# Side-chain replacements in a nanobody against a DUF4440 protein

A strand-borne tryptophan, contacted by all three CDR loops of the starting nanobody (VHH), marks the binding site on the target, a DUF4440 domain-containing protein from Salegentibacter. All structures and binding changes here come from computational modelling of the interface, and none is measured.

Target sequence: MTGFYVENEKPKYSNPKRKKFDIKFNSDRSAYAKWNQYNLVDEKNKYYLSSESRLMQKKDDQWKIINVISFWDRVKPINPLEIESQFKD

Starting binder: EVKLVESGGGLVQPGGSLRLSCAASGSTSDIIIMGWYRQTPGKQRDLVADILLDDFTFYGDSVKGRFTISRDNTKNTVYLQMNSLKPEDTAVYYCYGYDVRGRDYWGQGTQVTVSS

Modelled complex:
């Protein structure tokens, strides 16, 4: 079993908002955990969305994370008020 | 079936410490996330801390640096060490679990009160 993860820098969180984890069950030994979160990057309340994924594998009756993927949408920061309106629907 | 039981809550003075425990029992091998939420009356439950398996932890901003989540690998127990407690930490603290099939599990909650 081999895996790696990329987690060099995480911005400080200021009350992160996260949808319920989206678990994709591939088999009895393989699953993904996915979620979106909003991350504070600047002190002026600028948030950036990241899409997070964790590949998990069950071995010897234990789940382990074997891969970490983070994609940051850094094209345009999101205003906190826009974040709240996106969760009204 | 998974059952979560919290313990360790109570009354403490500002600046004090408490350690919460949550014991998971039943079919626990598929629980991938355990953690703690807290709730004050009239408000939604807020994330305090969670841990994805044994390797990744997240903390709410208001507790980062003061609270530590950890897990006992031999007993299916998760702990929340709460240091430098403040009156605004007063809440009901709920143990939380989440499995690979997308099911949530909640404990019954334990009261933490920080007051002079």
């Amino acid at each position: 079993m081999t895996g790696f993860y990329v987690e060099n820098e995480k911005p400080k969180y200021s009350n992160p908002k996260r949808k319920k984890f989206d678990i994709k069950f591939n088999s009895d030994r393989s699953a993904y955990a996915k979620w979106n979160q909003y991350n504070l990057v600047d002190e002026k309340n600028k948030y950036y969305l990241s899409s997070e994924s964790r590949l998990m594998q069950k071995k010897d009756d234990q789940w382990k994370i074997i891969n970490v993927i983070s994609f940051w949408d850094r094209v345009k920061p999101i205003n906190p008020l826009e974040i709240e309106s996106q969760f009204k629907d | 079936e998974v059952k979560l039981v919290e313990s360790g809550g109570g009354l403490v003075q500002p600046g004090g410490s408490l350690r919460l425990s949550c014991a998971a029992s039943g079919s626990t091998s598929d629980i991938i996330i355990m953690g703690w939420y807290r709730q004050t009356p009239g408000k939604q439950r807020d994330l305090v801390a969670d841990i994805l398996l044994d390797d990744f932890t997240f903390y709410g901003d208001s507790v980062k640096g003061r609270f530590t989540i950890s897990r006992d690998n031999t007993k299916n127990t998760v702990y929340l060490q709460m240091n430098s407690l403040k009156p605004e930490d007063t809440a009901v603290y709920y143990c939380y679990g989440y499995d690979v099939r997308g099911r949530d599990y909640w404990g019954q909650g334990t009261q933490v009160t920080v007051s002079s």

Numbering is sequential along each chain, not an antibody scheme. Replacements are always in the binder, and each design is built on and compared with the running best, initially the starting binder.

## 1. L52E+F58W

With L52E+F58W in place, the binder is predicted to underperform the running best. Both original CDR2 residues rest against target W35, and L52 also meets target R54. The variant has no reliable pose. A charge beside W35 or the larger indole could be responsible, but the two are not separated.

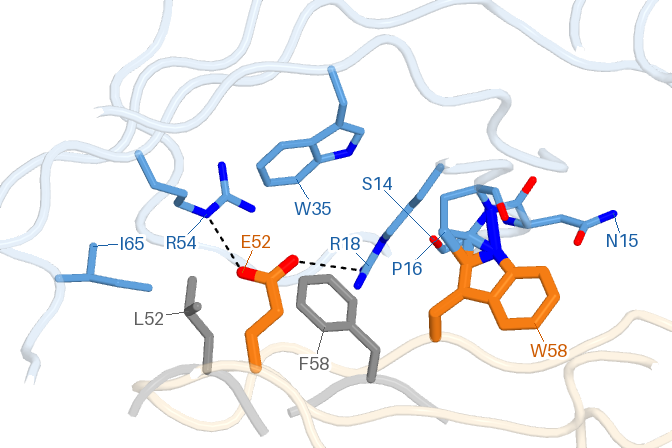
L52E+F58W near target W35 and R54, with old side chains gray, new ones orange and target residues blue. Only one of the repeated predictions is pictured each time, with dashes for its possible hydrogen bonds; the text goes by what most predictions agree on, which may be fewer bonds.

## 2. D30S+L53F

The D30S+L53F variant is expected to bind less tightly than the running best. In CDR1, D30 forms a salt bridge with target K58 and a hydrogen bond to target W63. In CDR2, L53 lies against target M56, W63, K64 and I65. Serine drops the charge and phenylalanine adds a rigid ring, and the resulting complex is too uncertain to assign blame.

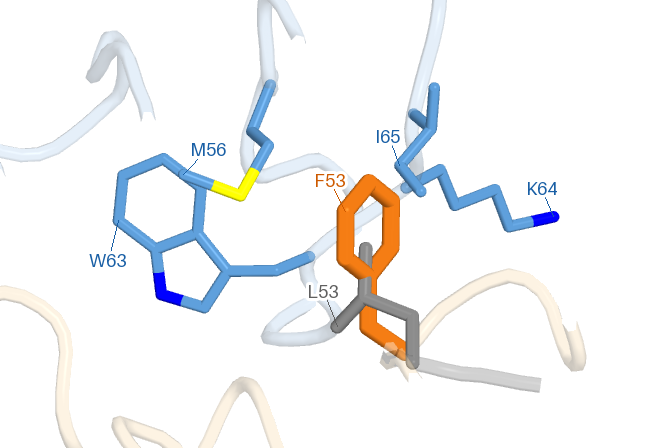
L53F, laid onto the earlier pose, with target M56, W63, K64 and I65.

## 3. D30Y

With D30Y, the binder grips the target worse in the model. Tyrosine cannot reproduce the salt bridge to target K58, and its ring may be awkward beside target W63. With no dependable pose, lost charge and added bulk both remain candidate explanations.

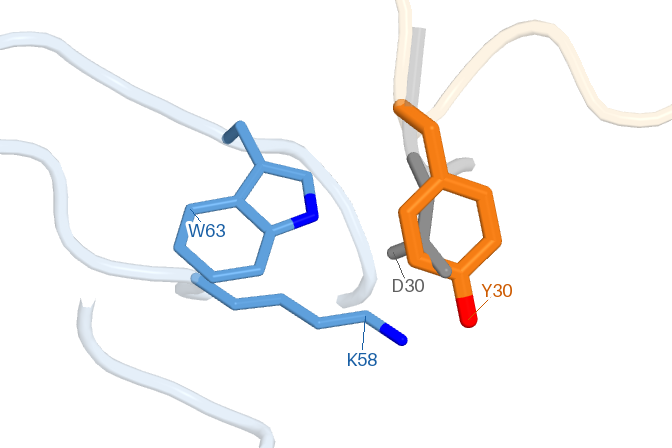
D30Y with target K58 and W63.

## 4. D30W+R101L

Predicted affinity decreases following D30W+R101L. Position 30 again receives an aromatic ring, while CDR3 gives up an arginine that touches target F25 and pairs with target D28. The model cannot place the variant with confidence. Design 3 suggests that the ring at 30 could be enough, leaving the effect of leucine unknown.

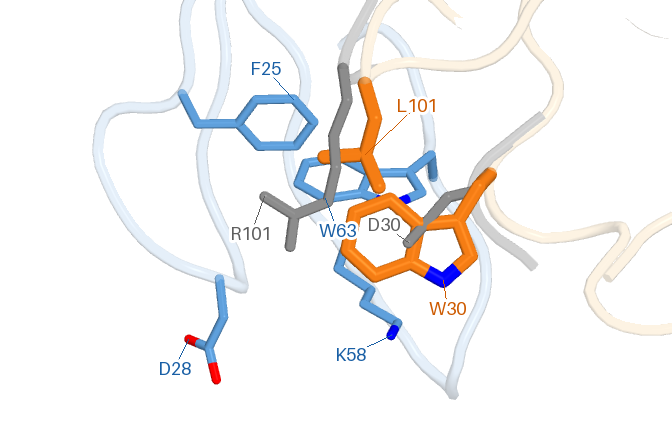
D30W+R101L with target F25, D28, K58 and W63.

## 5. L53E+F58I

For this binder, L53E+F58I is predicted to hinder binding. Glutamate brings charge to the largely nonpolar patch around target M56, W63 and I65, and isoleucine removes the ring that meets target W35. Either could be costly, and no clear pose emerges.

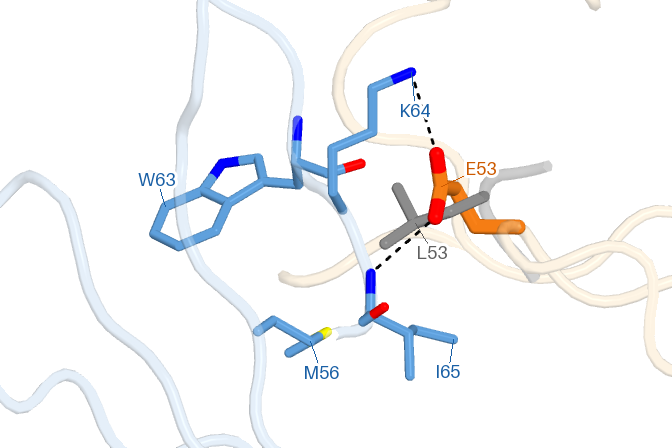
L53E with target M56, W63, K64 and I65.

## 6. F56Y

With F56Y in place, the modelled binder matches the running best. F56 in CDR2 has no steady target contact, whereas tyrosine hydrogen-bonds to target Y13 and Q37 and leans on target W35. Binder D54 gains a salt bridge with target R54, and binder L53 loses target K64. The added contacts bring no net gain, and the replacement is not kept.

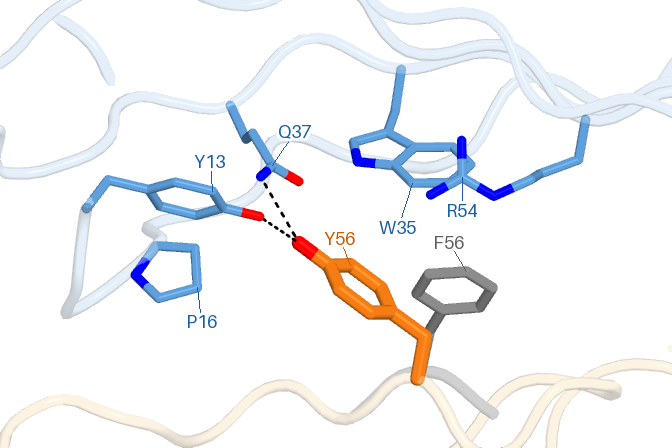
F56Y with target Y13, W35 and Q37, the old binder laid onto the new pose.

## 7. D50G+L53W

The D50G+L53W variant is computed to bind less tightly. Glycine removes the CDR2 carboxylate paired with target R18, and tryptophan may crowd the patch that L53 occupies beside target W63. The binding mode is unresolved, so neither explanation is established.

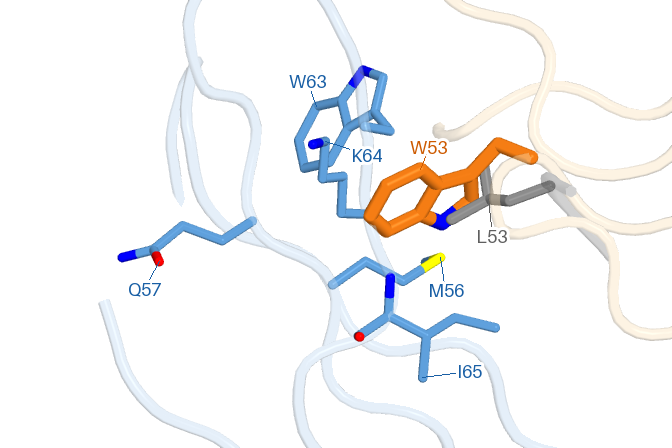
L53W, laid onto the earlier pose, with target M56, W63, K64 and I65.

## 8. F58Y+G102P

With F58Y+G102P, the predicted grip is worse. F58 contacts target W35, while G102 in CDR3 has no steady partner. Proline could restrict the loop's backbone, or the added hydroxyl could fit poorly, but no trustworthy pose is available to tell.

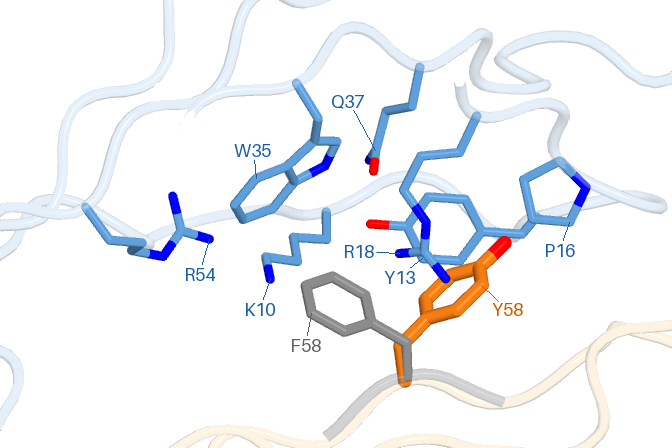
F58Y, laid onto the earlier pose, with target R18, W35 and Q37.

## 9. D30L+V100I

Predicted affinity is maintained following D30L+V100I. Leucine loses the salt bridge to target K58 and only grazes target W63. In CDR3, isoleucine keeps valine's contacts with target F25 and W63 and also reaches target M56.

The pose shifts: binder D54, F56 and F58 gain target R54, E52 and K17, respectively, while binder I32, L53 and F58 lose target W63, M56 and W35. The K58 bridge thus appears dispensable here, perhaps because other contacts compensate. Neither replacement is kept.

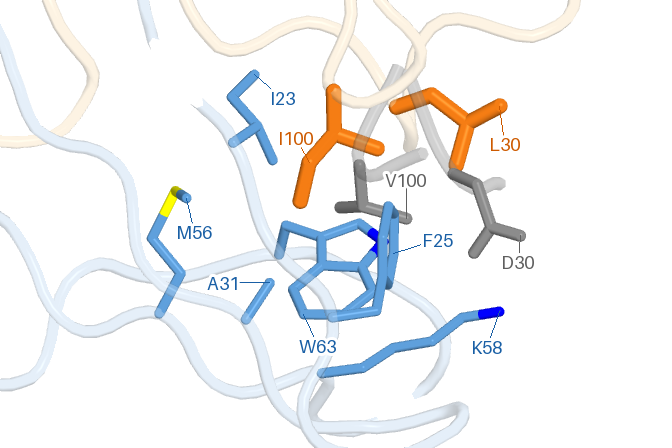
D30L+V100I with target F25, M56, K58 and W63.

## 10. Y98L

For this binder, Y98L is predicted to help binding. The CDR3 tyrosine contacts target K20, F21 and I23. Leucine retains only the hydrophobic pair, F21 and I23, and binder V100 gains target A31. A smaller aliphatic side chain may let the loop settle more closely against this nonpolar surface. This design becomes the running best.

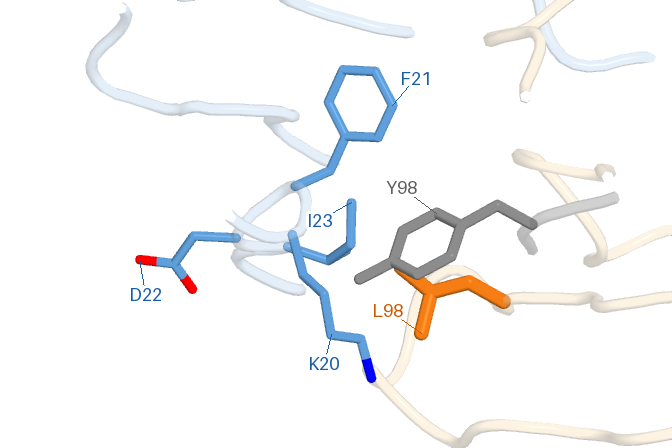
Y98L with target K20, F21 and I23.

## 11. L53A+L98I

With L53A+L98I in place, the binder is predicted to fall far below the running best. Alanine removes most of the side chain that meets target M56, W63, K64 and I65. Isoleucine moves the branch point next to the backbone, opposite target F21 and I23. Either could spoil the fit, and the pose is indeterminate.

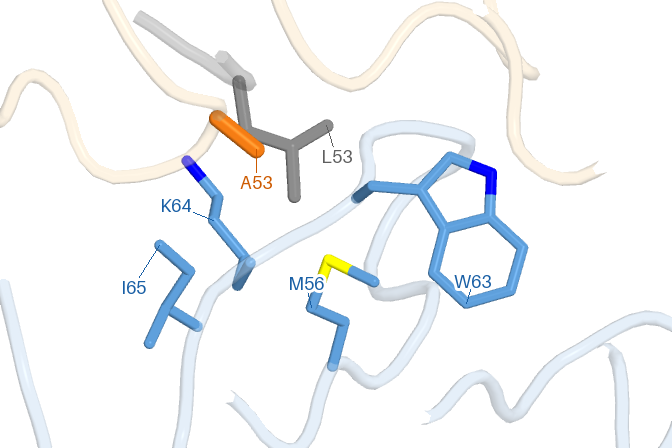
L53A with target M56, W63, K64 and I65.

## 12. S29A+F56I

The S29A+F56I variant is expected to bind much less tightly. S29 in CDR1 only brushes target K58, D61 and W63, whereas F56 rests on target R54 and I65 in the running best. Losing the ring is a plausible cause, but it is not isolated and the variant lacks a credible pose.

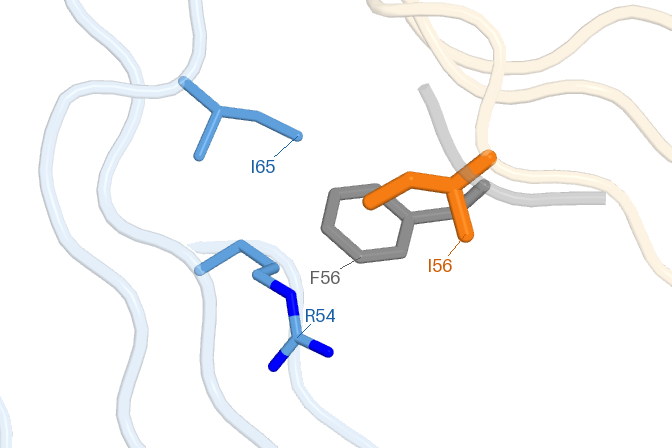
F56I, laid onto the earlier pose, with target R54 and I65.

## 13. D104E

With D104E, the modelled grip is about the same. The CDR3 aspartate forms a salt bridge with target K20, which the longer glutamate scarcely reaches. That bridge seems to contribute little, as is common for ion pairs open to water. The replacement is not kept.

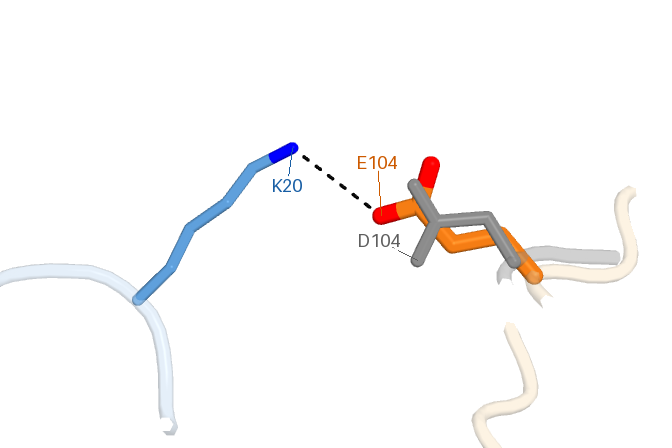
D104E with target K20.

## 14. S29I+L53K

Computed affinity drops sharply following S29I+L53K. Isoleucine enlarges a residue at the margin of the interface. Lysine puts a positive charge on the hydrophobic patch, near target K64, which could be unfavorable. The model finds no convincing arrangement, and the individual effects are unknown.

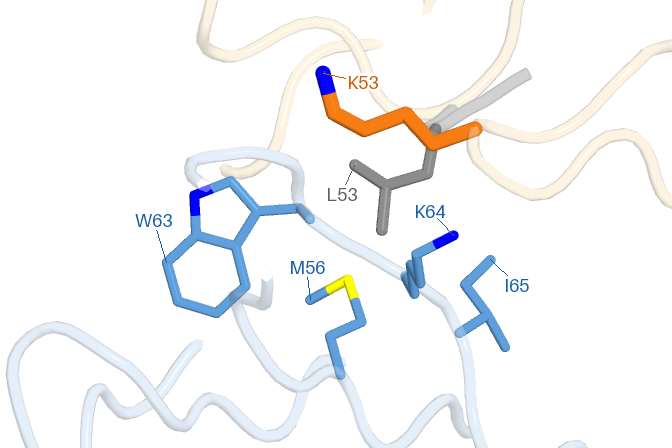
L53K with target M56, W63, K64 and I65.

## 15. I33L+R101Y

For this binder, I33L+R101Y is predicted to help binding. Position 33 in CDR1 stays against target F21. Tyrosine gives up arginine's salt bridge with target D28 but keeps target F25, where ring-to-ring contact may be favorable.

The pose shifts, and binder framework residues Y37, Q44 and R45 now meet target Y13, K12 and P11, respectively. Binder I32, L53 and F58 lose target I23, M56 and W35. The broader footprint may explain the gain, which cannot be credited to either replacement alone. Both carry forward in the new running best.

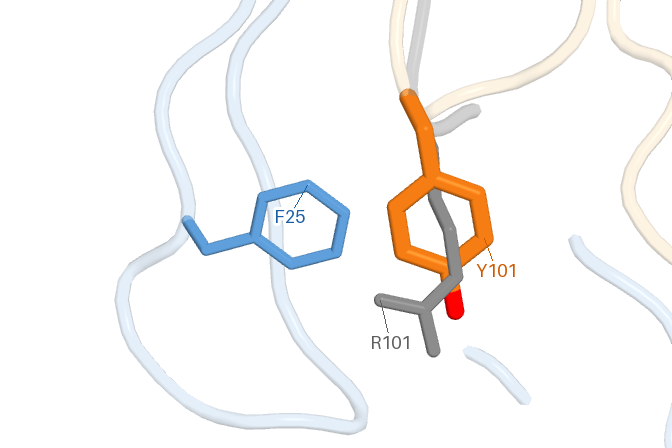
R101Y with target F25, the old binder laid onto the new pose.

## 16. F56Y+D104E

With F56Y+D104E in place, the binder is predicted to outperform the running best. In the shifted pose, F56 contacts target W35, Q37 and E52. Tyrosine keeps the first two and adds a hydrogen bond to Q37. Glutamate at 104 preserves aspartate's packing and hydrogen bond with target Y13 but loses target K10, including a salt bridge.

Each replacement was neutral alone on an earlier binder, so the benefit may depend on the new pose or on their combination. This design becomes the running best.

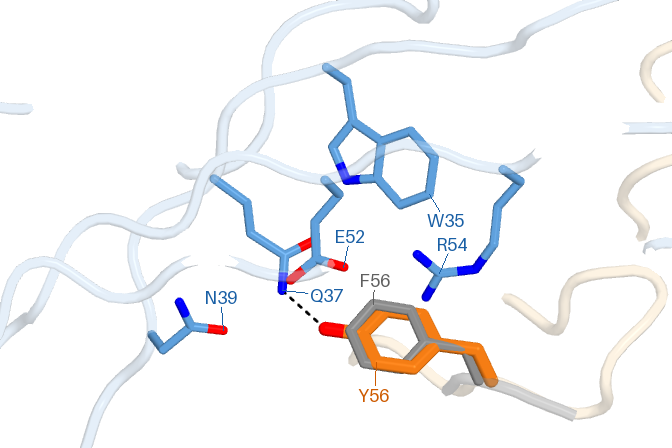
F56Y with target W35, Q37 and E52.

## 17. Y101S

The Y101S variant is predicted to bind far less tightly than the running best. Serine retains a hydroxyl but lacks the ring that lies against target F25, and no well-defined pose remains. This single replacement suggests that position 101 needs a large packing surface. Tyrosine stays.

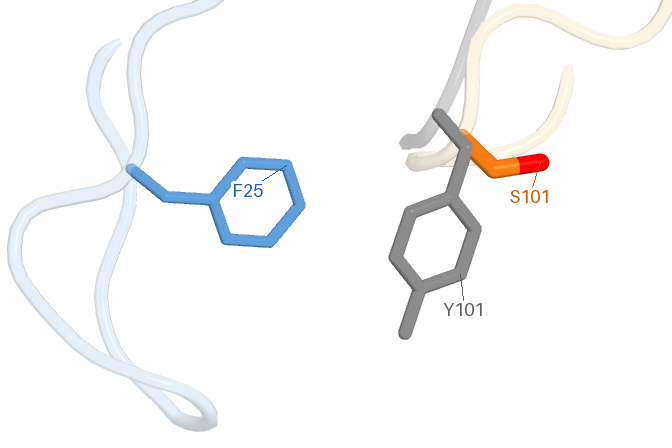
Y101S, laid onto the earlier pose, with target F25.

## What the target wants from a binder

The best overall is design 16, carrying I33L+F56Y+Y98L+R101Y+D104E. It is predicted to bind far better than the starting binder, with a moderately confident interface.

Final binder: EVKLVESGGGLVQPGGSLRLSCAASGSTSDIILMGWYRQTPGKQRDLVADILLDDYTFYGDSVKGRFTISRDNTKNTVYLQMNSLKPEDTAVYYCYGLDVYGREYWGQGTQVTVSS

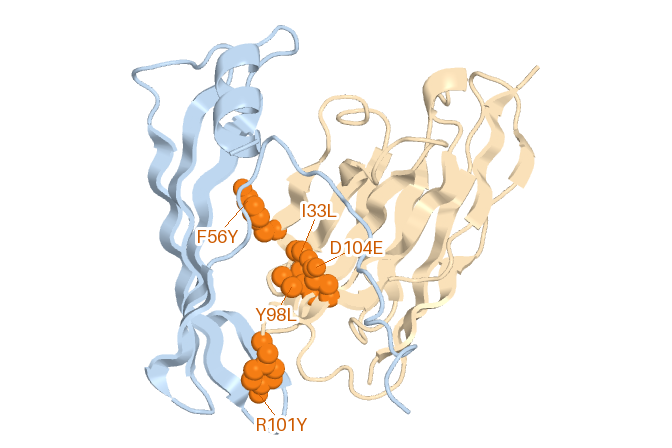
The final complex, with the target pale blue, the binder pale orange and side chains that differ from the start as orange spheres.

The predictions favor medium aliphatic side chains on the target's hydrophobic strands and adjoining loop. Binder L33 and L98 cover target F21, binder I32 meets target M56, and binder L52, L53 and V100 span target W35, I65, W63 and F25. Aromatic rings suit binder position 101, against target F25, and position 56, against target W35, where tyrosine also hydrogen-bonds to target Q37.

Binder D30, D50, D54 and D61 pair with target K58, R18, R54 and K17, respectively, although the original bridges from binder positions 101 and 104 prove expendable in the model. The framework contributes too: binder R45 and L47 form backbone hydrogen bonds with the target loop at K12 and S14, while binder Y37 and W106 join the CDR3 residue E104 around target Y13.

The predictions argue against aromatic bulk at binder position 30 and a small polar residue at 101. They also favor leaving binder L53 and F58 alone, since every design altering either fares worse, though always alongside a second replacement.